Interviewer: How does an antibody grip a helical surface where greasy side chains lie among charged and polar ones?

Designer: It has to cover the nonpolar parts while finding partners for any polar groups it takes away from water. That is the problem at this site on FlhF, a flagellar biosynthesis regulator from Phyllobacteriaceae. Every structure and every effect of a replacement discussed here is computed, not measured.

Interviewer: The target sequence is: MLNFAYLDALEDDQSSARDSERQIYQKALDLINEAECGEASIGARSEAIHFNIRMWSFFMEDLARPDNACAAEFKAGFISVGIFVLKRLQAMRNDPKLDFTAVKEINETILAGLGRENENLS

The starting antibody Fv is: VH: EVQLVESGGGVVQPGGSLRLSCAASGFTFSSSFMHWVRQAPGKGLEWVSVIYSGGFFIYYADSVKGRFSISRDDSKNSLYLQMNSLRTEDTALYYCAKSELSFSSADGVIYGGMDVWGQGTTVTVSS VL: QSVLTQPPSASGTPGQRVTISCSGSSSNIGSFGVNWYQQLPGTAPKLLIYSNNKRPSGVPDRFSGSKSGTSASLAISGLQSEDEADYYCAAEDSNLRVVFGGGTKLTVL

Predicted structure:
């Protein structure tokens, strides 16, 4: 359902689009895990925050489009979660004491849900 | 026509309860974030509460937390505020308002602010 | 006592440019930006500026906003008598609550 511009060249079925979404969420989590590592580089936290903001903003903009086919109930709930995540990430830019715990949990829950949708497609 | 109409205001004694309603029309209520904002006579605006679309994220001002309860009924396009243990400092004109959802991948979240307001309903808490 | 600090009053003559300041913190304006509301006497507030400097449809371009760090400013150019109103800044904070400034009464002389 979600569509990234760099995936437009692939006229794949919905299974390929779901794999791409999973890859993006996995990248977001990988960056968080790298930022939480004891040997993390000085820019790792900022990179994780920035990527997660871009990812969530992109998904939210796609879901908010009038031609998006997702059920209205799902859109309303997902958008509320996304607003929470984006607000948390924006607060983290200015407060180094705030950690990734809430963002990480939400991303993991979404990633697990994408795995269940993949099983339904198979 | 986008419209919000508050009702349920009145005069109550301290310690009493009151339930405010806000009827919405002209927009997709179920996709909106809804707020209560109050204004005491001759004073400024004070935000009271918000309920997000979906109804799972609810926040209150510290001055009302534990005493007030916000809720929504999307099937009736209605927002509610249950006010318990009322105090004289709760005397105010109570507005309902909706905010827009707005996003930008360049700027992150864009907060649309409260773009539609009702005319308010008056609550007076006095002996 | 407002978390966001505004001057209690401002004034100008028709045609002037006036500014209204709003001072906050890194946990509100610094992280989430600012909105501005106009309240004409006896009416509900009206959204004037959102996301620091954006105007909703129907708001004239003589109203503008800016943000610098933890402070914000509303500017009104070409001041008109109908601009006489109360003006409020507002921001979200890191607890996801909304806070208003104390308001600025603008008088058009």
């Amino acid at each position: 359902m979600l569509n990234f511009a760099y995936l437009d060249a692939l006229e794949d079925d919905q299974s390929s689009a779901r794999d791409s979404e999973r890859q993006i969420y996995q990248k977001a989590l990988d960056l968080i895990n790298e930022a939480e590592c004891g040997e993390a580089s000085i820019g790792a936290r900022s990179e994780a925050i920035h990527f997660n903001i871009r990812m969530w903003s992109f998904f939210m903009e796609d879901l908010a489009r009038p031609d998006n086919a997702c059920a209205a109930e799902f859109k309303a709930g997902f958008i509320s979660v996304g607003i929470f995540v984006l607000k948390r990430l924006q607060a983290m830019r200015n407060d180094p004491k705030l950690d990734f715990t809430a963002v990480k949990e939400i991303n993991e829950t979404i990633l697990a849900g994408l795995g269940r949708e993949n099983e339904n497609l198979s | 026509e986008v419209q919000l109409v508050e009702s349920g205001g009145g005069v109550v004694q301290p310690g009493g309860s009151l339930r405010l309603s806000c009827a919405a029309s002209g927009f997709t209520f179920s996709s909106s974030f809804m707020h209560w904002v109050r204004q005491a006579p001759g004073k400024g605006l004070e935000w009271v509460s918000v309920i997000y679309s979906g109804g799972f994220f609810i926040y209150y001002a510290d001055s009302v937390k534990g005493r007030f309860s916000i809720s929504r009924d999307d099937s009736k396009n209605s927002l509610y505020l249950q006010m318990n243990s009322l105090r004289t400092e709760d005397t105010a004109l109570y507005y309902c308002a909706k905010s827009e959802l707005s996003f930008s991948s360049a700027d992150g979240v864009i907060y649309g602010g409260m773009d539609v307001w009702g005319q308010g309903t008056t609550v007076t808490v006095s002996s | 006592q407002s978390v966001l600090t505004q001057p209690p009053s401002a004034s100008g003559t028709p045609g002037q440019r006036v500014t209204i300041s709003c001072s906050g913190s890194s946990s509100n304006i610094g992280s989430f930006g600012v909105n501005w509301y106009q309240q004409l006497p006896g009416t509900a507030p009206k959204l004037l500026i959102y996301s620091n400097n954006k105007r909703p449809s129907g708001v004239p371009d003589r109203f503008s906003g800016s943000k610098s760090g933890t402070s914000a400013s509303l500017a009104i150019s070409g001041l008109q008598s109908e601009d006489e109103a109360d003006y409020y800044c507002a921001a979200e904070d890191s607890n996801l609550r909304v806070v208003f400034g104390g308001g600025t009464k603008l008088t058009v002389l």

Numbering runs sequentially along each chain, and antibody residues carry the label VH or VL. What does VH L101Y, in CDR-H3, do?

Designer: It is a predicted gain and becomes the current lead. The leucine rests against target I79, whereas the tyrosine meets target I83 and K87 and hydrogen-bonds to that lysine. VH F103 also picks up target L86. A ring tipped with a hydroxyl plausibly suits this mix of hydrocarbon and charge.

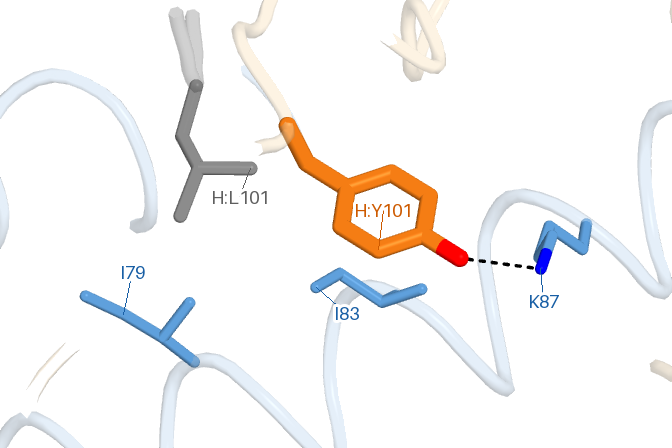
VH L101Y is shown with the old side chain gray, the new one orange, and target I79, I83 and K87 blue. Throughout, dashed lines are the polar contacts of just the one model drawn; a bond that most other predictions lack is treated as absent in the text.

Interviewer: And VL E92I, in CDR-L3?

Designer: That ranks far worse, so the glutamate stays. It forms a salt bridge with target K87, which isoleucine cannot do. The variant has no reliably predicted pose, so blaming the lost charge pair is an inference.

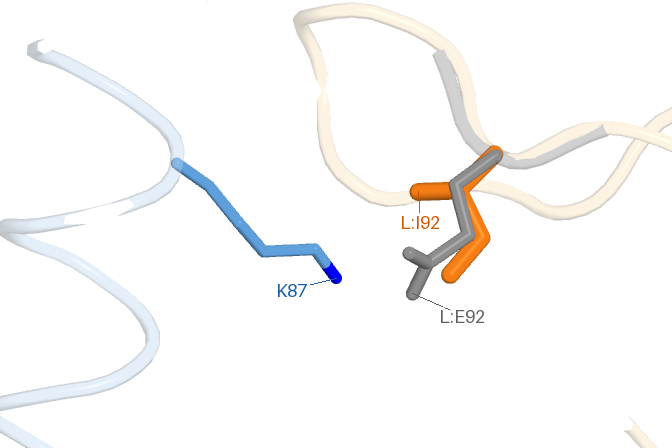
VL E92I is overlaid on the earlier pose beside target K87.

Interviewer: What about VH F33D/Y52G/G108T, spanning all three heavy-chain loops?

Designer: A large predicted loss, and none of it is kept. In the current lead, VH F33 and Y52 both lie against target I83, the tyrosine also covers target S80, and VH G108 grazes target I53 and S57. The variant cannot be placed with confidence. Removing two rings probably matters, but the individual effects are inseparable.

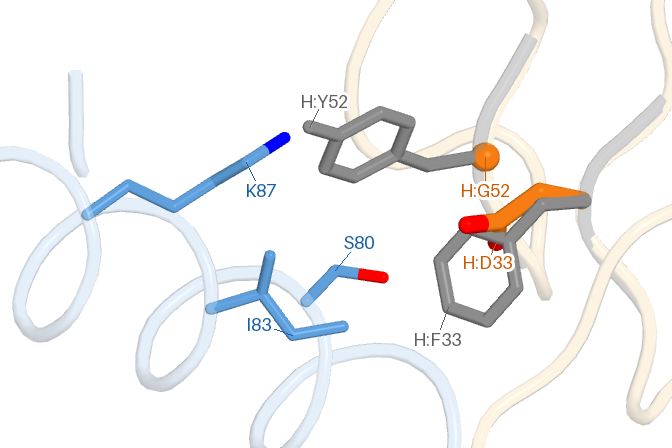
VH Y52G and F33D are overlaid on the earlier pose with target S80, I83 and K87.

Interviewer: How does VL L96N fare, in CDR-L3?

Designer: It ranks better and joins the current lead. The leucine sits against target F84 and K87, which the asparagine only brushes, while VH S53 gains packing against target A76. These contacts do not clearly explain the gain.

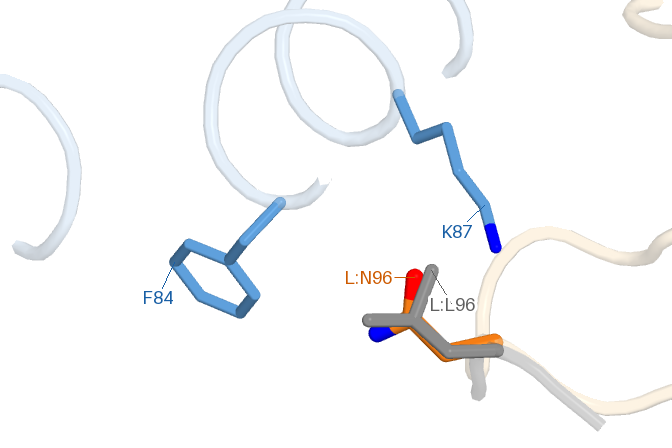
VL L96N appears with target F84 and K87.

Interviewer: And VH V109S, in CDR-H3?

Designer: It is expected to hurt, so valine remains. Valine leans on target L86, while serine finds no stable partner. VH I110 now meets target I83 and L86, and VH S105 hydrogen-bonds to target E61, but VH Y101 loses its hold on target K87. The nonpolar side chain may help position the whole loop.

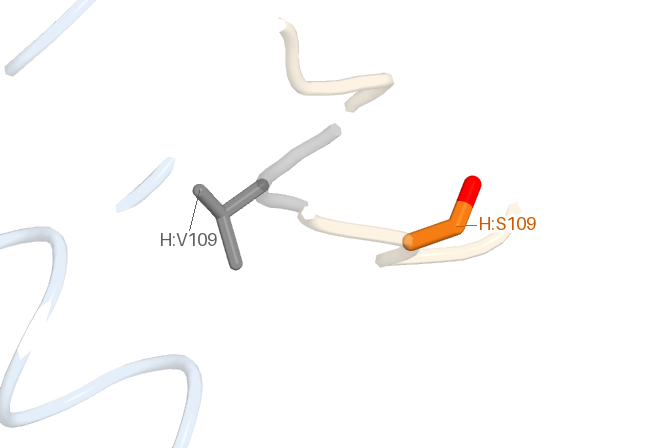
VH V109S is shown with the earlier binder overlaid on the new pose.

Interviewer: What happens with VH S53V/G54E/F103M, across CDR-H2 and CDR-H3?

Designer: The variant ranks worse and is dropped. Valine keeps the backbone hydrogen bond to target S80 but lacks the hydroxyl that bonds to target S80 and the A76 backbone. The glutamate rests on target A76. Methionine retains target M60, E61 and L86 and adds S57, but gives up the ring's contacts with I79 and I83. Either loss could contribute.

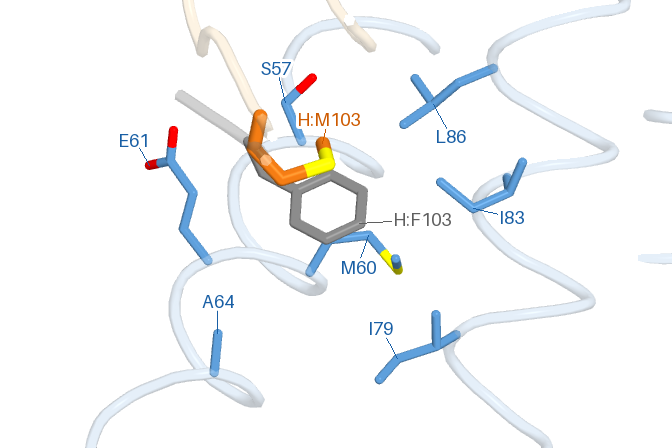
VH F103M is drawn among target residues including M60, E61, I79 and I83.

Interviewer: And VH S30D/F33W in CDR-H1, with VL S31Q in CDR-L1?

Designer: Together they are predicted to weaken binding greatly, and the current lead stands. Beforehand, VH S30 skims target A76, VH F33 contacts target I83, and VL S31 hydrogen-bonds to target N94. No dependable pose emerges afterward, so the cause is unresolved.

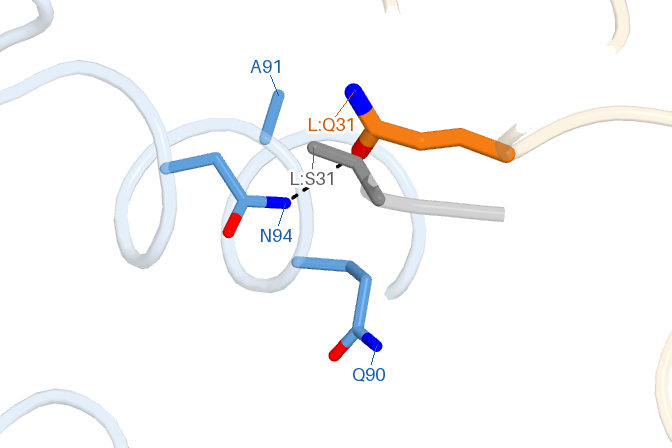
VL S31Q appears with target Q90, A91 and N94.

Interviewer: What does VH S105R do in CDR-H3?

Designer: It is predicted to be harmful and is not kept. Serine lightly touches target R54, S57 and E61, and arginine only grazes target F58 and E61. No salt bridge appears despite the nearby acid, and such faint contacts leave the loss unexplained.

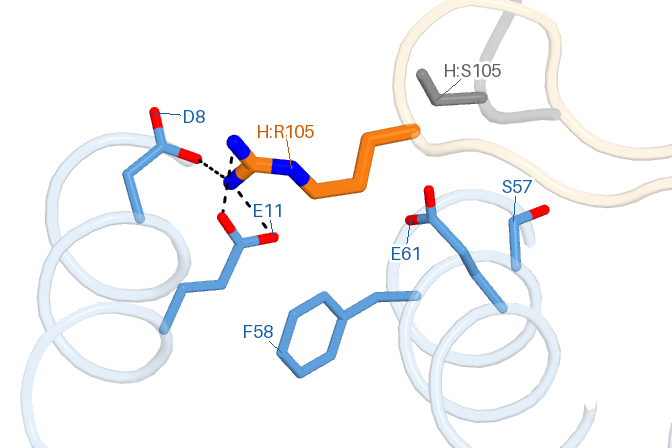
VH S105R is shown with target D8, E11, S57, F58 and E61.

Interviewer: And VH F56L, in CDR-H2?

Designer: It ranks about the same, so the current lead is unchanged. Phenylalanine has no persistent target contact, and leucine reaches target Y6 without evident benefit.

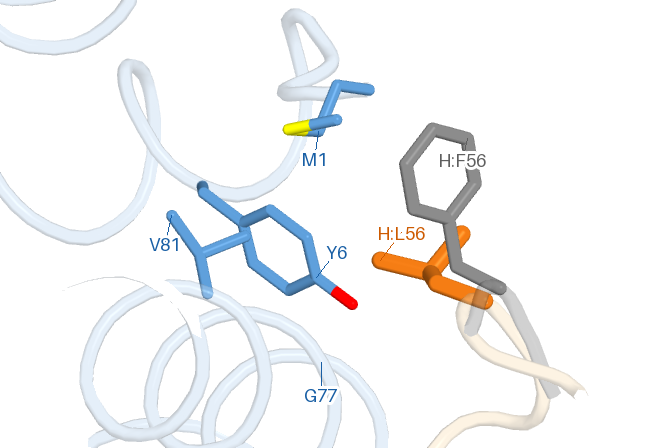
VH F56L appears with target M1, Y6, G77 and V81.

Interviewer: In that same loop, what about VH Y52V?

Designer: The predicted loss is large, and tyrosine stays. Its ring covers target S80 and I83, and it hydrogen-bonds to target K87. With valine, the pose becomes uncertain. A short nonpolar branch presumably cannot supply the same reach or polar partner.

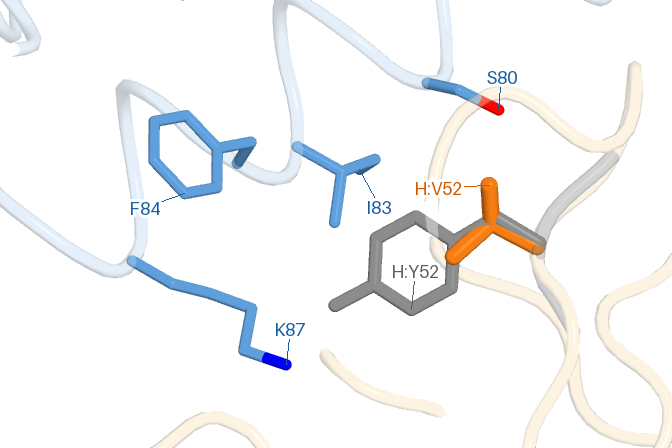
VH Y52V is overlaid on the earlier pose with target S80, I83, F84 and K87.

Interviewer: How about VH S30L/F56L/G112L, one in each heavy-chain loop?

Designer: This is expected to help, and all three enter the current lead. Where serine only skimmed target A76, VH L30 settles against target A72 and A76. VH L56 now meets target G77, while VH position 112 has no steady target contact before or after. VH S53 loses packing against target A76, and VH F103 against target I83 and L86. Covering the alanines with leucine is a plausible benefit, especially as VH F56L alone is neutral, but no variant isolates it.

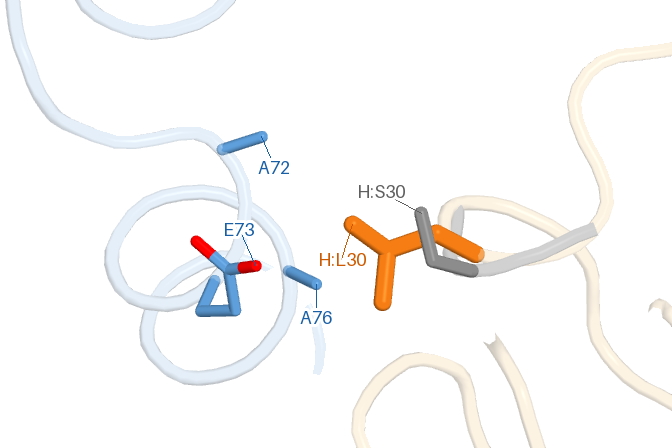
VH S30L is drawn beside target A72, E73 and A76.

Interviewer: And VH G108L, in CDR-H3?

Designer: It is predicted to be harmless but no better, and is not carried forward. Glycine brushes target S57, whereas leucine lies against target I53 and R93. There seems to be room here, though filling it earns nothing.

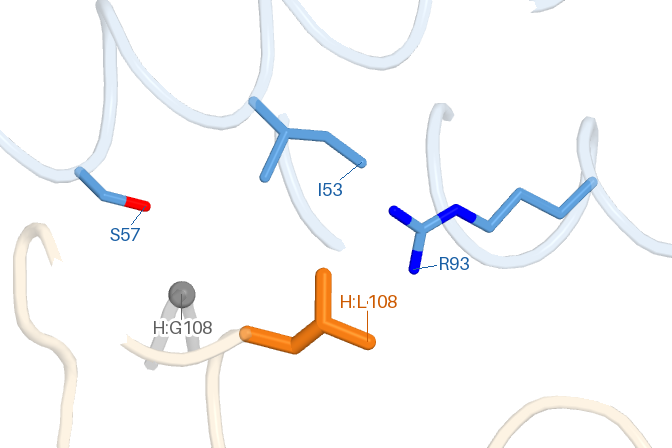
VH G108L appears with target I53, S57 and R93.

Interviewer: What of VH L30E/G108F, with VL S94G in CDR-L3?

Designer: That ranks worse and is set aside. Glutamate keeps leucine's contact with target A72 but loses A76. Phenylalanine spreads over target I53, R54 and S57, and VL position 94 grazes target A91 either way. A charge may suit the alanines poorly, although the other replacements could also be responsible.

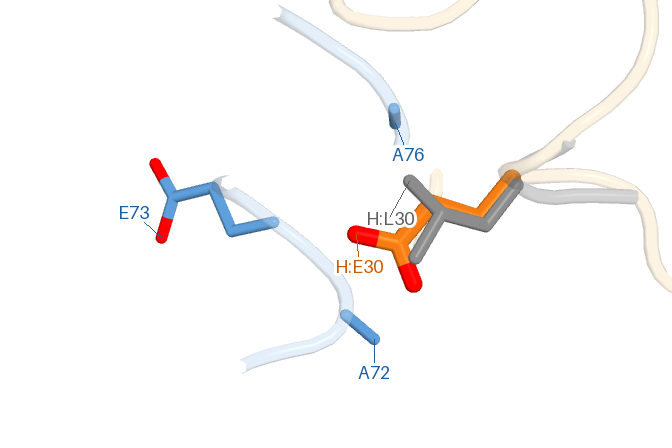
VH L30E is shown beside target A72, E73 and A76.

Interviewer: And VH Y52Q/G54I/S104R, across CDR-H2 and CDR-H3?

Designer: It is expected to hurt badly, so the current lead holds. The tyrosine's contacts with target S80, I83 and K87 vanish, as do the faint ones made by the glycine and serine, and no new side chain engages steadily. The pose shifts, VH L30 leaves target A76, and VH S53 loses hydrogen bonds to target A76 and S80. Given VH Y52V, removing the tyrosine is a likely contributor.

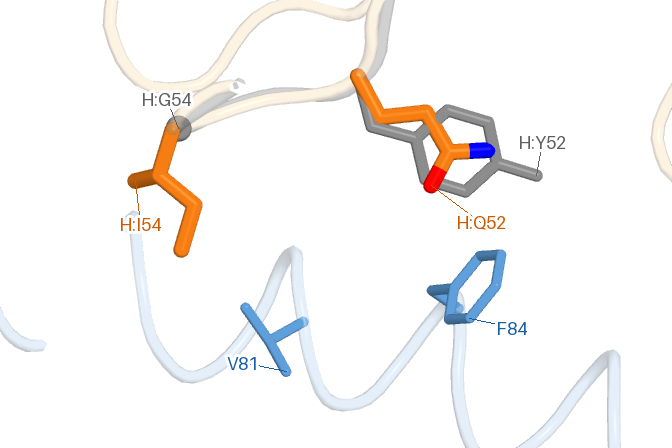
VH Y52Q and G54I appear with target V81 and F84, with the earlier binder overlaid on the new pose.

Interviewer: What does VH F57Y do in CDR-H2?

Designer: The ranking hardly moves, and phenylalanine is retained. Both rings cover target S80, V81 and F84, and VH L56 adds a contact with target S80. The hydroxyl appears tolerated but unnecessary.

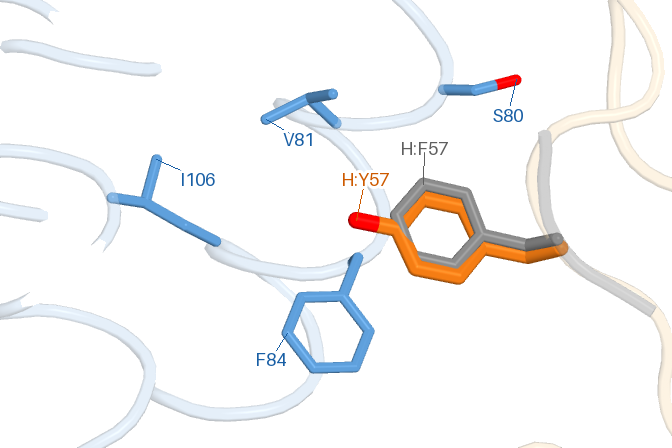
VH F57Y is drawn with target S80, V81, F84 and I106.

Interviewer: Which design ranks best overall?

Designer: The one carrying VH S30L/F56L/L101Y/G112L and VL L96N. It ranks far better than the start and has a confidently predicted interface. Its sequence is: VH: EVQLVESGGGVVQPGGSLRLSCAASGFTFLSSFMHWVRQAPGKGLEWVSVIYSGGLFIYYADSVKGRFSISRDDSKNSLYLQMNSLRTEDTALYYCAKSEYSFSSADGVIYLGMDVWGQGTTVTVSS VL: QSVLTQPPSASGTPGQRVTISCSGSSSNIGSFGVNWYQQLPGTAPKLLIYSNNKRPSGVPDRFSGSKSGTSASLAISGLQSEDEADYYCAAEDSNNRVVFGGGTKLTVL

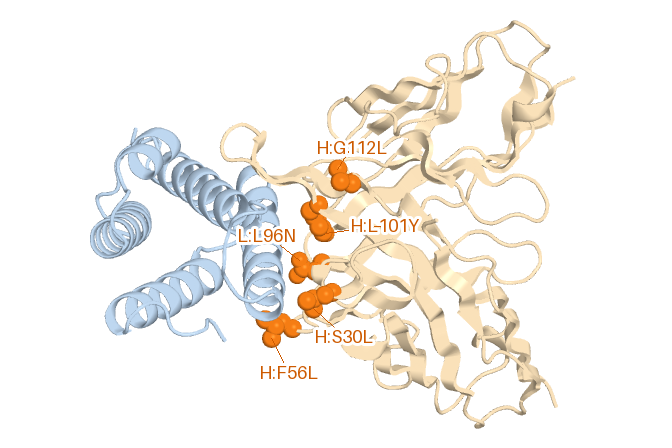
The whole final complex shows the target pale blue, the binder pale orange, and side chains that differ from the start as orange spheres.

Interviewer: So what does this target want from a binder?

Designer: The predictions favor surrounding target K87 with an acid at VL 92 and tyrosines at VH 52 and 101, whose rings also cover target I83. They favor nonpolar valine at VH 109 against target L86, accept either phenylalanine or tyrosine at VH 57, and prefer asparagine to leucine at VL 96.

With less certainty, because the evidence comes from combined replacements, they support leucine at VH 30, phenylalanines at VH 33 and 103, and hydrogen-bonding serines at VH 53 and VL 31. They argue against shrinking VH Y52, making VL 92 nonpolar, or putting arginine at VH 105. Extra contact alone, as at VH 108, brings no predicted gain.